Designing a minibinder against OsmC

How can a small helical protein grip a surface that mixes greasy and charged side chains? The site on the osmotically inducible protein OsmC, from Burkholderiales, offers a helix bearing both hydrophobic and basic residues, beside loops and strands that carry acidic ones.

Target sequence: MDAQDHIRNAFSRMAHVFAKKPEAAQDTSVMRARVVEGLHCEAQEGDWRFSIDMPVEGGGIGAGPTPGVHGRAALASCLAIGYSIFLARAGIGVRSLEVEVAADYDNRGLLGMEGVYPAYLGVRHTLYLEAEATPEQLEPVLAEARRCSPYLHVFADPQPLQGSVVYGPRG

Starting binder: SREERIAELRAELAALQEQFDAVADEYIREKKKARKKGFSDNQVMKATAELFKEAVDLAQQIDAVEAQIDVLLGL

Predicted starting complex, target first:
């Protein structure tokens, strides 16, 4: 079974169940980032563990990629995976697929400097695609992938967001 | 008759739907339990794999029965 067959079969199985029982498709994921020293974080979700840090020039020790690297990687990979899924579901062969994400920002916002917006000023994404179809055949499939992309929506739209602080030892 | 055959298939569909709902509800409960333990997506899927497979089987059987009814209705 090739990779596209595996994708099609997995999504067909999920569609059979979730169309009949939408609640089965709902979930909540929890990630924890714990400061182990300085700015170095250990990030953990279940059995996934990895380091996040800042470069030395930014007050870290370079023990891992920055939060920015992970954020841009999330958008780029979510788009790349989404495009791959929708092309597989459409039966369109892929020779190469890469998503580039470019983000503009001003680090003065992180420093708390007045009047400087701390989030990205702009985000661009580009799909580089070699596929076994014409651009006219491809465009509807690519558009549907974007319409269904979780991280494209996370970046484009405000999310409901709540914060809280709990003081004292965790246990 | 055609009407009797359709009625038979609709009874089968109702039984399959009941079984599917029970399995899907159990899948949802087990997924919630796994998430409370801090499990990742991979761990949740592993812990619920057999329930999900059973739900897929039942969903496919439902689709097959629905298709048979559609044929008898000329759809």
């Amino acid at each position: 079974m090739d990779a596209q067959d595996h994708i099609r079969n997995a999504f067909s199985r999920m569609a059979h169940v979730f169309a009949k029982k939408p609640e089965a498709a709902q979930d909540t994921s929890v990630m924890r980032a714990r400061v182990v020293e300085g700015l170095h974080c250990e990030a953990q979700e279940g059995d996934w563990r990895f380091s996040i840090d800042m470069p030395v020039e930014g007050g870290g020790i370079g023990a891992g990629p920055t939060p920015g690297v992970h954020g841009r990687a999330a958008l780029a990979s979510c788009l790349a995976i989404g495009y791959s899924i929708f092309l597989a579901r459409a039966g369109i062969g892929v020779r190469s697929l890469e998503v580039e994400v470019a983000a503009d920002y001003d680090n003065r916002g992180l420093l708390g400097m007045e009047g400087v917006y701390p989030a990205y000023l702009g985000v661009r994404h580009t799909l580089y695609l070699e596929a076994e179809a014409t651009p006219e055949q491809l465009e509807p499939v690519l558009a549907e992938a974007r319409r269904c992309s979780p991280y494209l929506h996370v970046f484009a739209d405000p999310q409901p967001l709540q914060g809280s602080v709990v003081y004292g030892p965790r246990g | 008759s055609r009407e009797e055959r359709i009625a038979e298939l609709r009874a089968e569909l109702a039984a399959l739907q009941e079984q599917f709902d029970a399995v899907a509800d159990e899948y949802i409960r087990e997924k919630k339990k796994a998430r409370k333990k801090g499990f990742s997506d991979n761990q949740v899927m592993k812990a619920t794999a057999e329930l999900f497979k059973e739900a897929v089987d039942l969903a496919q059987q439902i689709d097959a029965v629905e298709a048979q009814i559609d044929v008898l209705l000329g759809l």

The 75-residue binder meets this site with two helices and their connecting loop. Every structure and change in binding described here is a computed prediction, not a measurement. Each trial applies its mutations to the running best binder and is compared with it.

Trial 1. What is the verdict on A55G: tighter, looser or the same binding? Prediction: looser. In the binder's second helix, A55 rests against target V17, which glycine only grazes. Losing the methyl group probably costs hydrophobic contact, and glycine may also destabilize the helix. A55 stays.

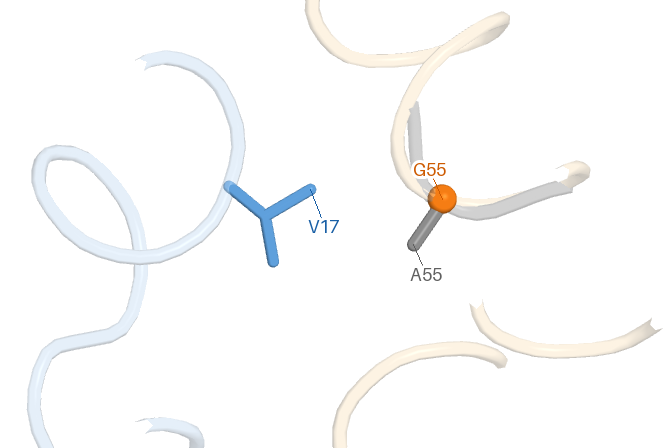
A55G beside target V17, with the old side chain gray, the new one orange and the target blue. Only one of the repeated predictions is pictured each time, with dashes for its possible hydrogen bonds; the description keeps to bonds found in a majority of the models.

Trial 2. Would you keep the D21E+F52W variant or drop it? Prediction: keep it; binding improves. In the first helix, binder D21 has no lasting contact, whereas the longer glutamate forms a salt bridge with target K21. In the second, tryptophan covers target M14, V17 and F18 as phenylalanine does, but with a larger ring system. Either mutation could be responsible, and both enter the running best.

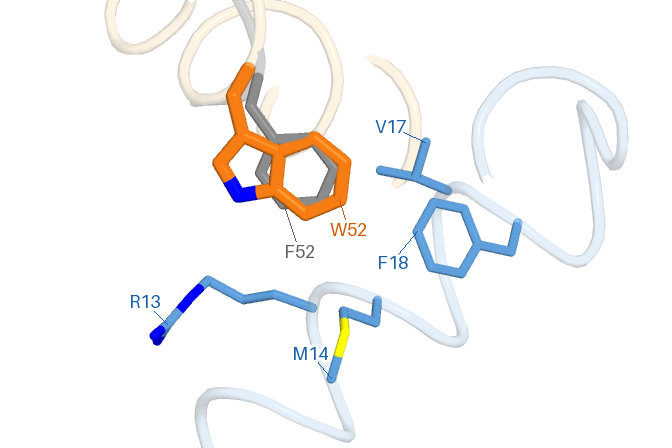
F52W with target R13, M14, V17 and F18.

Trial 3. Does R35K+A59D weaken or strengthen binding? Prediction: it weakens it. At first-helix position 35, lysine keeps arginine's links to target D27 and S29 but loses the hydrogen bond to the T28 backbone. In the second helix, D59 gains a salt bridge with target K20, yet binder V56 and Q60 lose contact with target V17 and H16, respectively. Crowding by the aspartate may contribute. Neither mutation is kept.

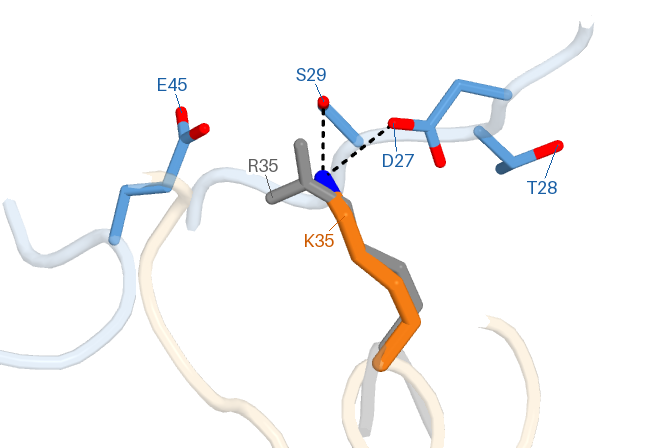
R35K with target D27, T28, S29 and E45.

Trial 4. True or false: compared with the running best, K53D changes binding very little. Prediction: false; binding improves. K53, in the second helix, has no stable partner, while aspartate forms a salt bridge with target R13. Reversing the charge plausibly turns repulsion from the arginine into attraction. K53D joins the running best.

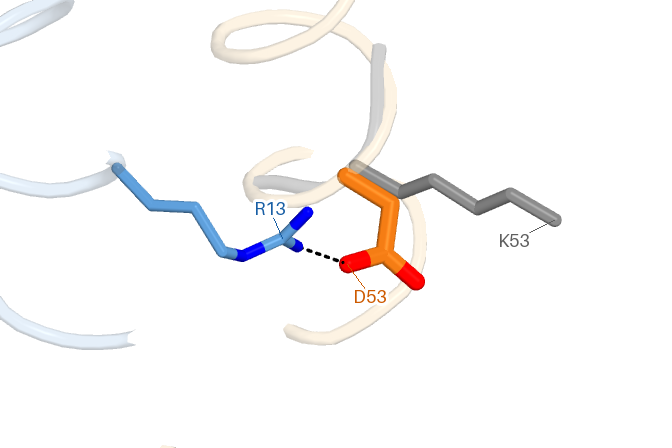
K53D with target R13.

Trial 5. Is W52T deleterious to binding? Prediction: yes, severely. Tryptophan lies across target M14, V17 and F18, whereas threonine merely brushes M14. The salt bridge from binder K32 to target E23 also disappears. A small polar side chain apparently cannot cover this hydrophobic patch, so W52 stays.

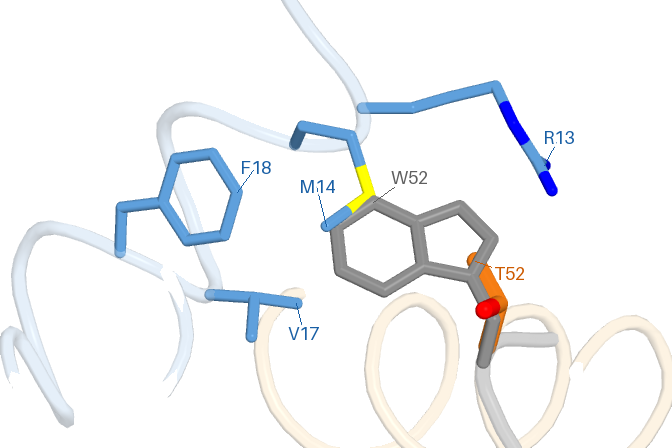
W52T with target R13, M14, V17 and F18.

Trial 6. Does E21W+I28N make binding tighter, looser or no different? Prediction: much looser. Tryptophan gives up the salt bridge with target K21 and only skims K20. Further along the first helix, asparagine keeps isoleucine's contacts with target E23 and A24 but not with K21. Losing both charge pairing and nonpolar contact at that lysine may explain the drop. The pair is discarded.

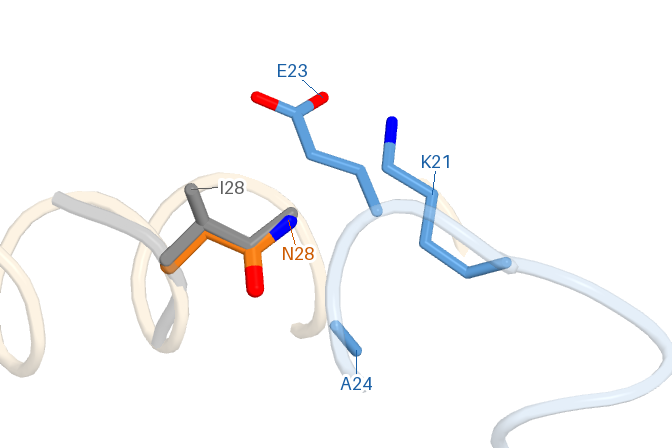
I28N with target K21, E23 and A24.

Trial 7. Should the A22V variant be kept or dropped? Prediction: either way; binding hardly shifts. Neither side chain at this first-helix position engages the target. Binder R35 loses its hydrogen bond to target S29 without evident cost. The running best retains A22.

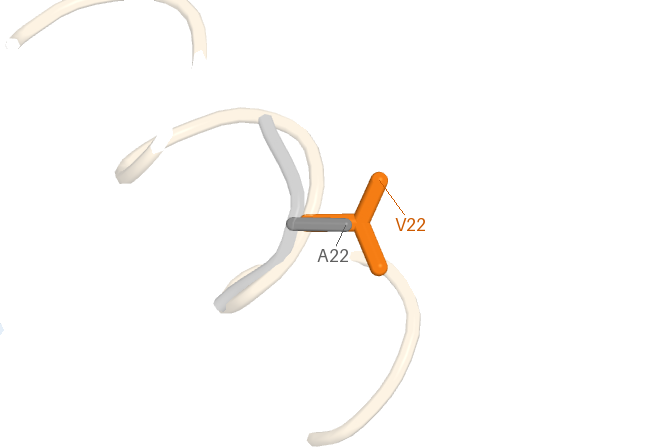
A22V, with no target residue close enough to be drawn.

Trial 8. Does G38S+Q43K strengthen or weaken binding? Prediction: it weakens it greatly. Binder G38, in the loop, shares a backbone hydrogen bond with target G46; serine bonds to D47 instead. Q43, early in the second helix, touches target G46 and bonds to the D47 backbone, whereas lysine finds no regular partner. Binder K31, K32 and R35 lose contacts too. The loop may need glycine's flexibility, though neither mutation is tested alone. Both are dropped.

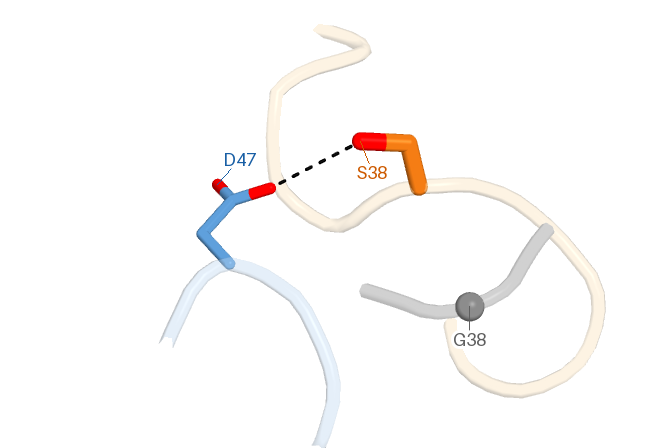
G38S near target D47, with the old binder laid onto the new pose.

Trial 9. True or false: A7E leaves binding much as it is in the running best. Prediction: true. Position 7, early in the first helix, makes no sustained target contact with either side chain, so the added charge presumably has nothing to pair with. A7 remains.

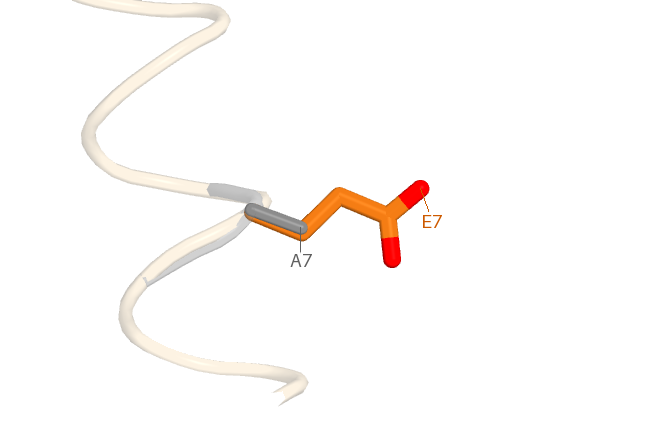
A7E, with no target residue near enough to be shown.

Trial 10. Is A24M harmful to binding? Prediction: yes. Binder A24, in the first helix, sits against target K21. Methionine keeps that contact and also reaches V17, but the salt bridge between binder K32 and target E23 is lost. The extra bulk may disturb a close fit. Alanine stays.

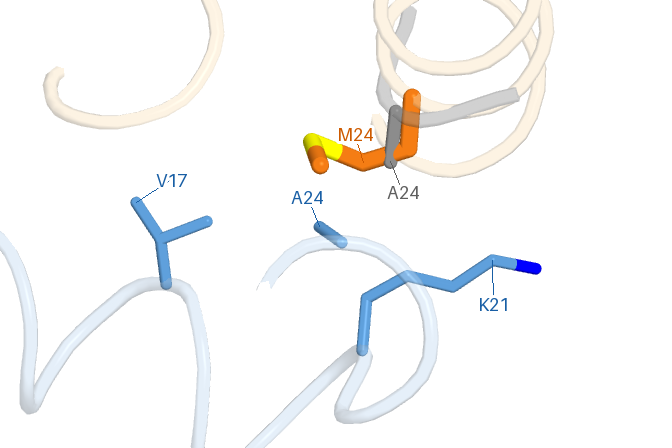
A24M with target V17, K21 and A24.

Trial 11. Give a verdict on A24E+S40G+Q43L: tighter, looser or the same? Prediction: far looser. E24 touches target K21 as alanine does, without forming a salt bridge. In the loop, glycine gives up serine's contact with target E45 and hydrogen bond to D47. Leucine still touches D47 but cannot make glutamine's hydrogen bond to its backbone. Binder R35 also loses its bonds to target T28 and S29. This polar network seems to unravel, and all three mutations are dropped.

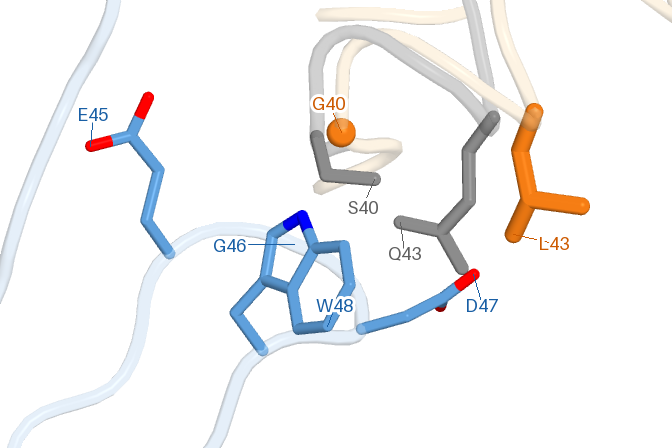
S40G+Q43L with target E45, G46, D47 and W48.

Trial 12. Would you keep or drop R35K+N42Q+D63T? Prediction: drop it; binding suffers. Lysine retains arginine's links to target D27 and the T28 backbone but loses E45 and S29. In the second helix, N42Q removes a faint contact with target W48. D63T trades a salt bridge with target K20 and a hydrogen bond to H16 for a hydrogen bond to K20 and simple contact with H16. Weaker charge pairing is a plausible cause, though no single mutation can be blamed.

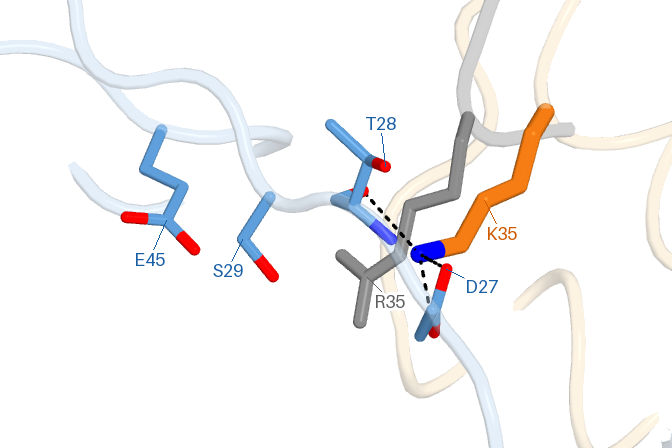
R35K beside target D27, T28, S29 and E45.

Trial 13. Does E21M+D53T weaken or strengthen binding? Prediction: it weakens it. Methionine only brushes target K20 and K21, and threonine has no lasting contact. The salt bridges to target K21 and R13 are both gone, suggesting that neutral side chains suit these basic partners less well. Both acids stay.

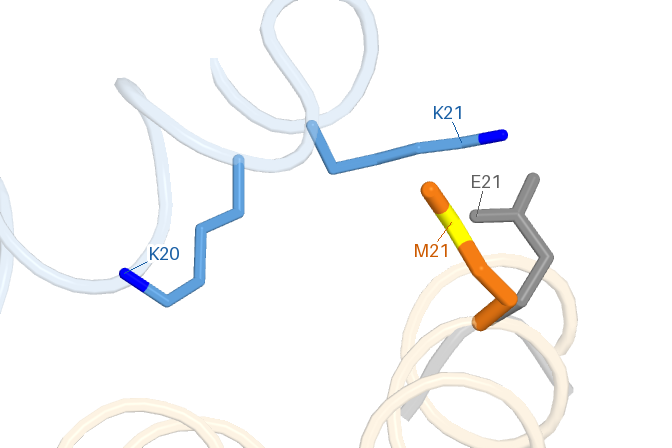
E21M with target K20 and K21.

Trial 14. True or false: Y27V makes little difference to binding. Prediction: false; binding deteriorates. From the first helix, tyrosine leans against target A24, which valine seems too short to reach. Binder R35 and Q43 also lose close contact with target D27 and G46, respectively. Y27 is retained.

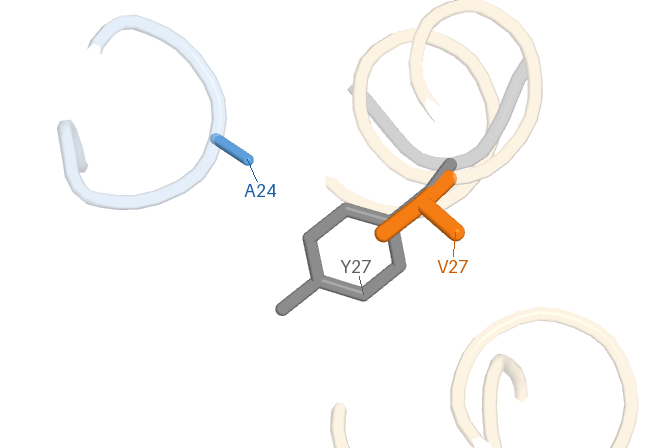
Y27V with target A24.

Trial 15. Is K31V+Q43D deleterious to binding? Prediction: yes. Binder K31, in the first helix, hydrogen-bonds to the backbone of target A24 and Q26 and lies along D27; valine just grazes D27. Aspartate replaces glutamine's hydrogen bond with a negative charge beside target D47, and binder R35 loses its bonds to T28 and S29. Lost hydrogen bonds and repulsion may both contribute. The pair is discarded.

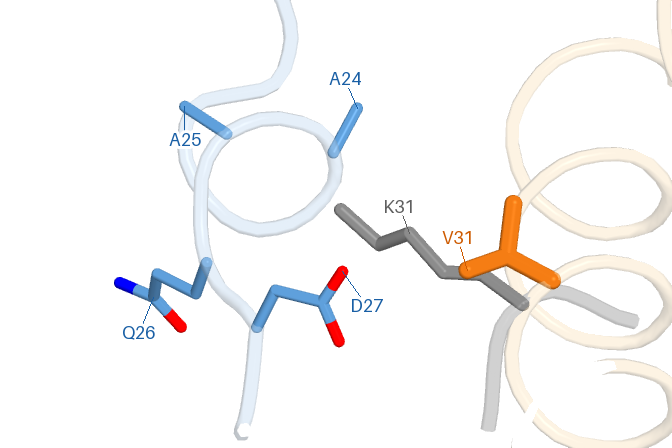
K31V with target A24, A25, Q26 and D27.

Trial 16. Is binding with D25N+S40D+Q60Y tighter, looser or the same? Prediction: tighter. In the first helix, N25 replaces aspartate's salt bridge to target K21 with a hydrogen bond. D40 keeps serine's contact with target E45, adds G46 and W48, and bonds to the D47 backbone despite their like charges. In the second helix, Y60 keeps glutamine's contact with target H16 and adds a hydrogen bond to S12. Broader contact may outweigh the repulsion and binder R35's lost hydrogen bonds, but credit cannot be divided. All three are kept.

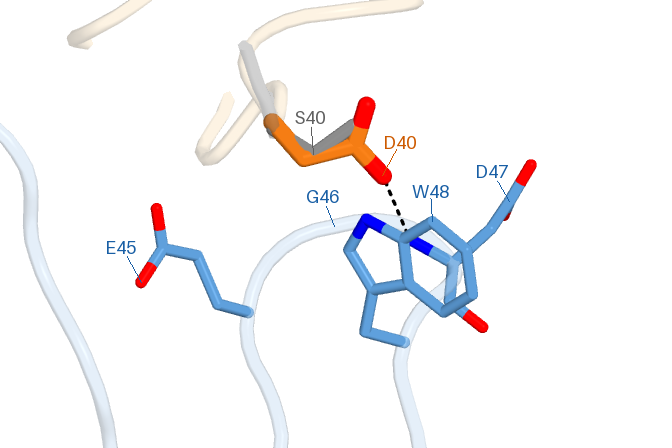
S40D with target E45, G46, D47 and W48.

The best design overall carries D21E+D25N+S40D+F52W+K53D+Q60Y. It is predicted to bind far better than the starting binder, and its modelled interface is confident.

Final binder: SREERIAELRAELAALQEQFEAVANEYIREKKKARKKGFDDNQVMKATAELWDEAVDLAYQIDAVEAQIDVLLGL

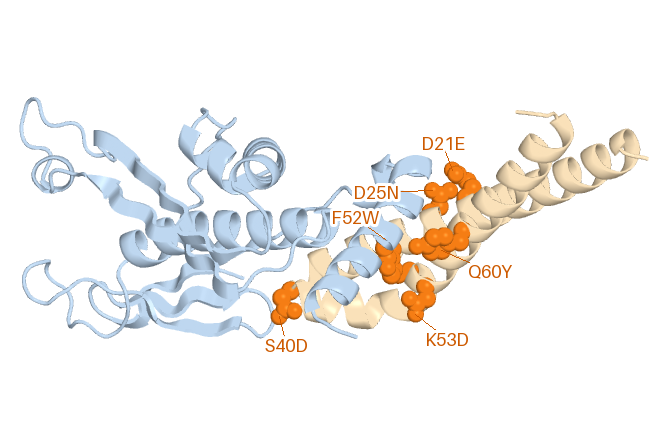
The final complex, with the target pale blue, the binder pale orange and side chains that differ from the start as orange spheres.

What does this target want from a binder? Along its helix, the predictions favor a large aromatic residue at binder position 52 over target M14, V17 and F18. They also favor alanine at binder positions 24 and 55, and the long reach of Y27. Around these, they favor acids facing basic residues: binder D53 opposite target R13 and, on evidence from combined mutations, E21 opposite K21 and D63 opposite K20.

Toward the target's loops, the predictions favor keeping binder I28 for nonpolar contact, K31, R35 and Q43 for polar bonds, and G38 for its backbone bond. They also favor N25, D40 and Y60 as a set. All of these are tested only in combinations.

The predictions argue against shrinking side chains at binder positions 27, 52 and 55, adding bulk at 24, or stripping hydrogen-bonding groups from around the loop. The mutations tried away from the interface, at 7 and 22, bring no predicted gain.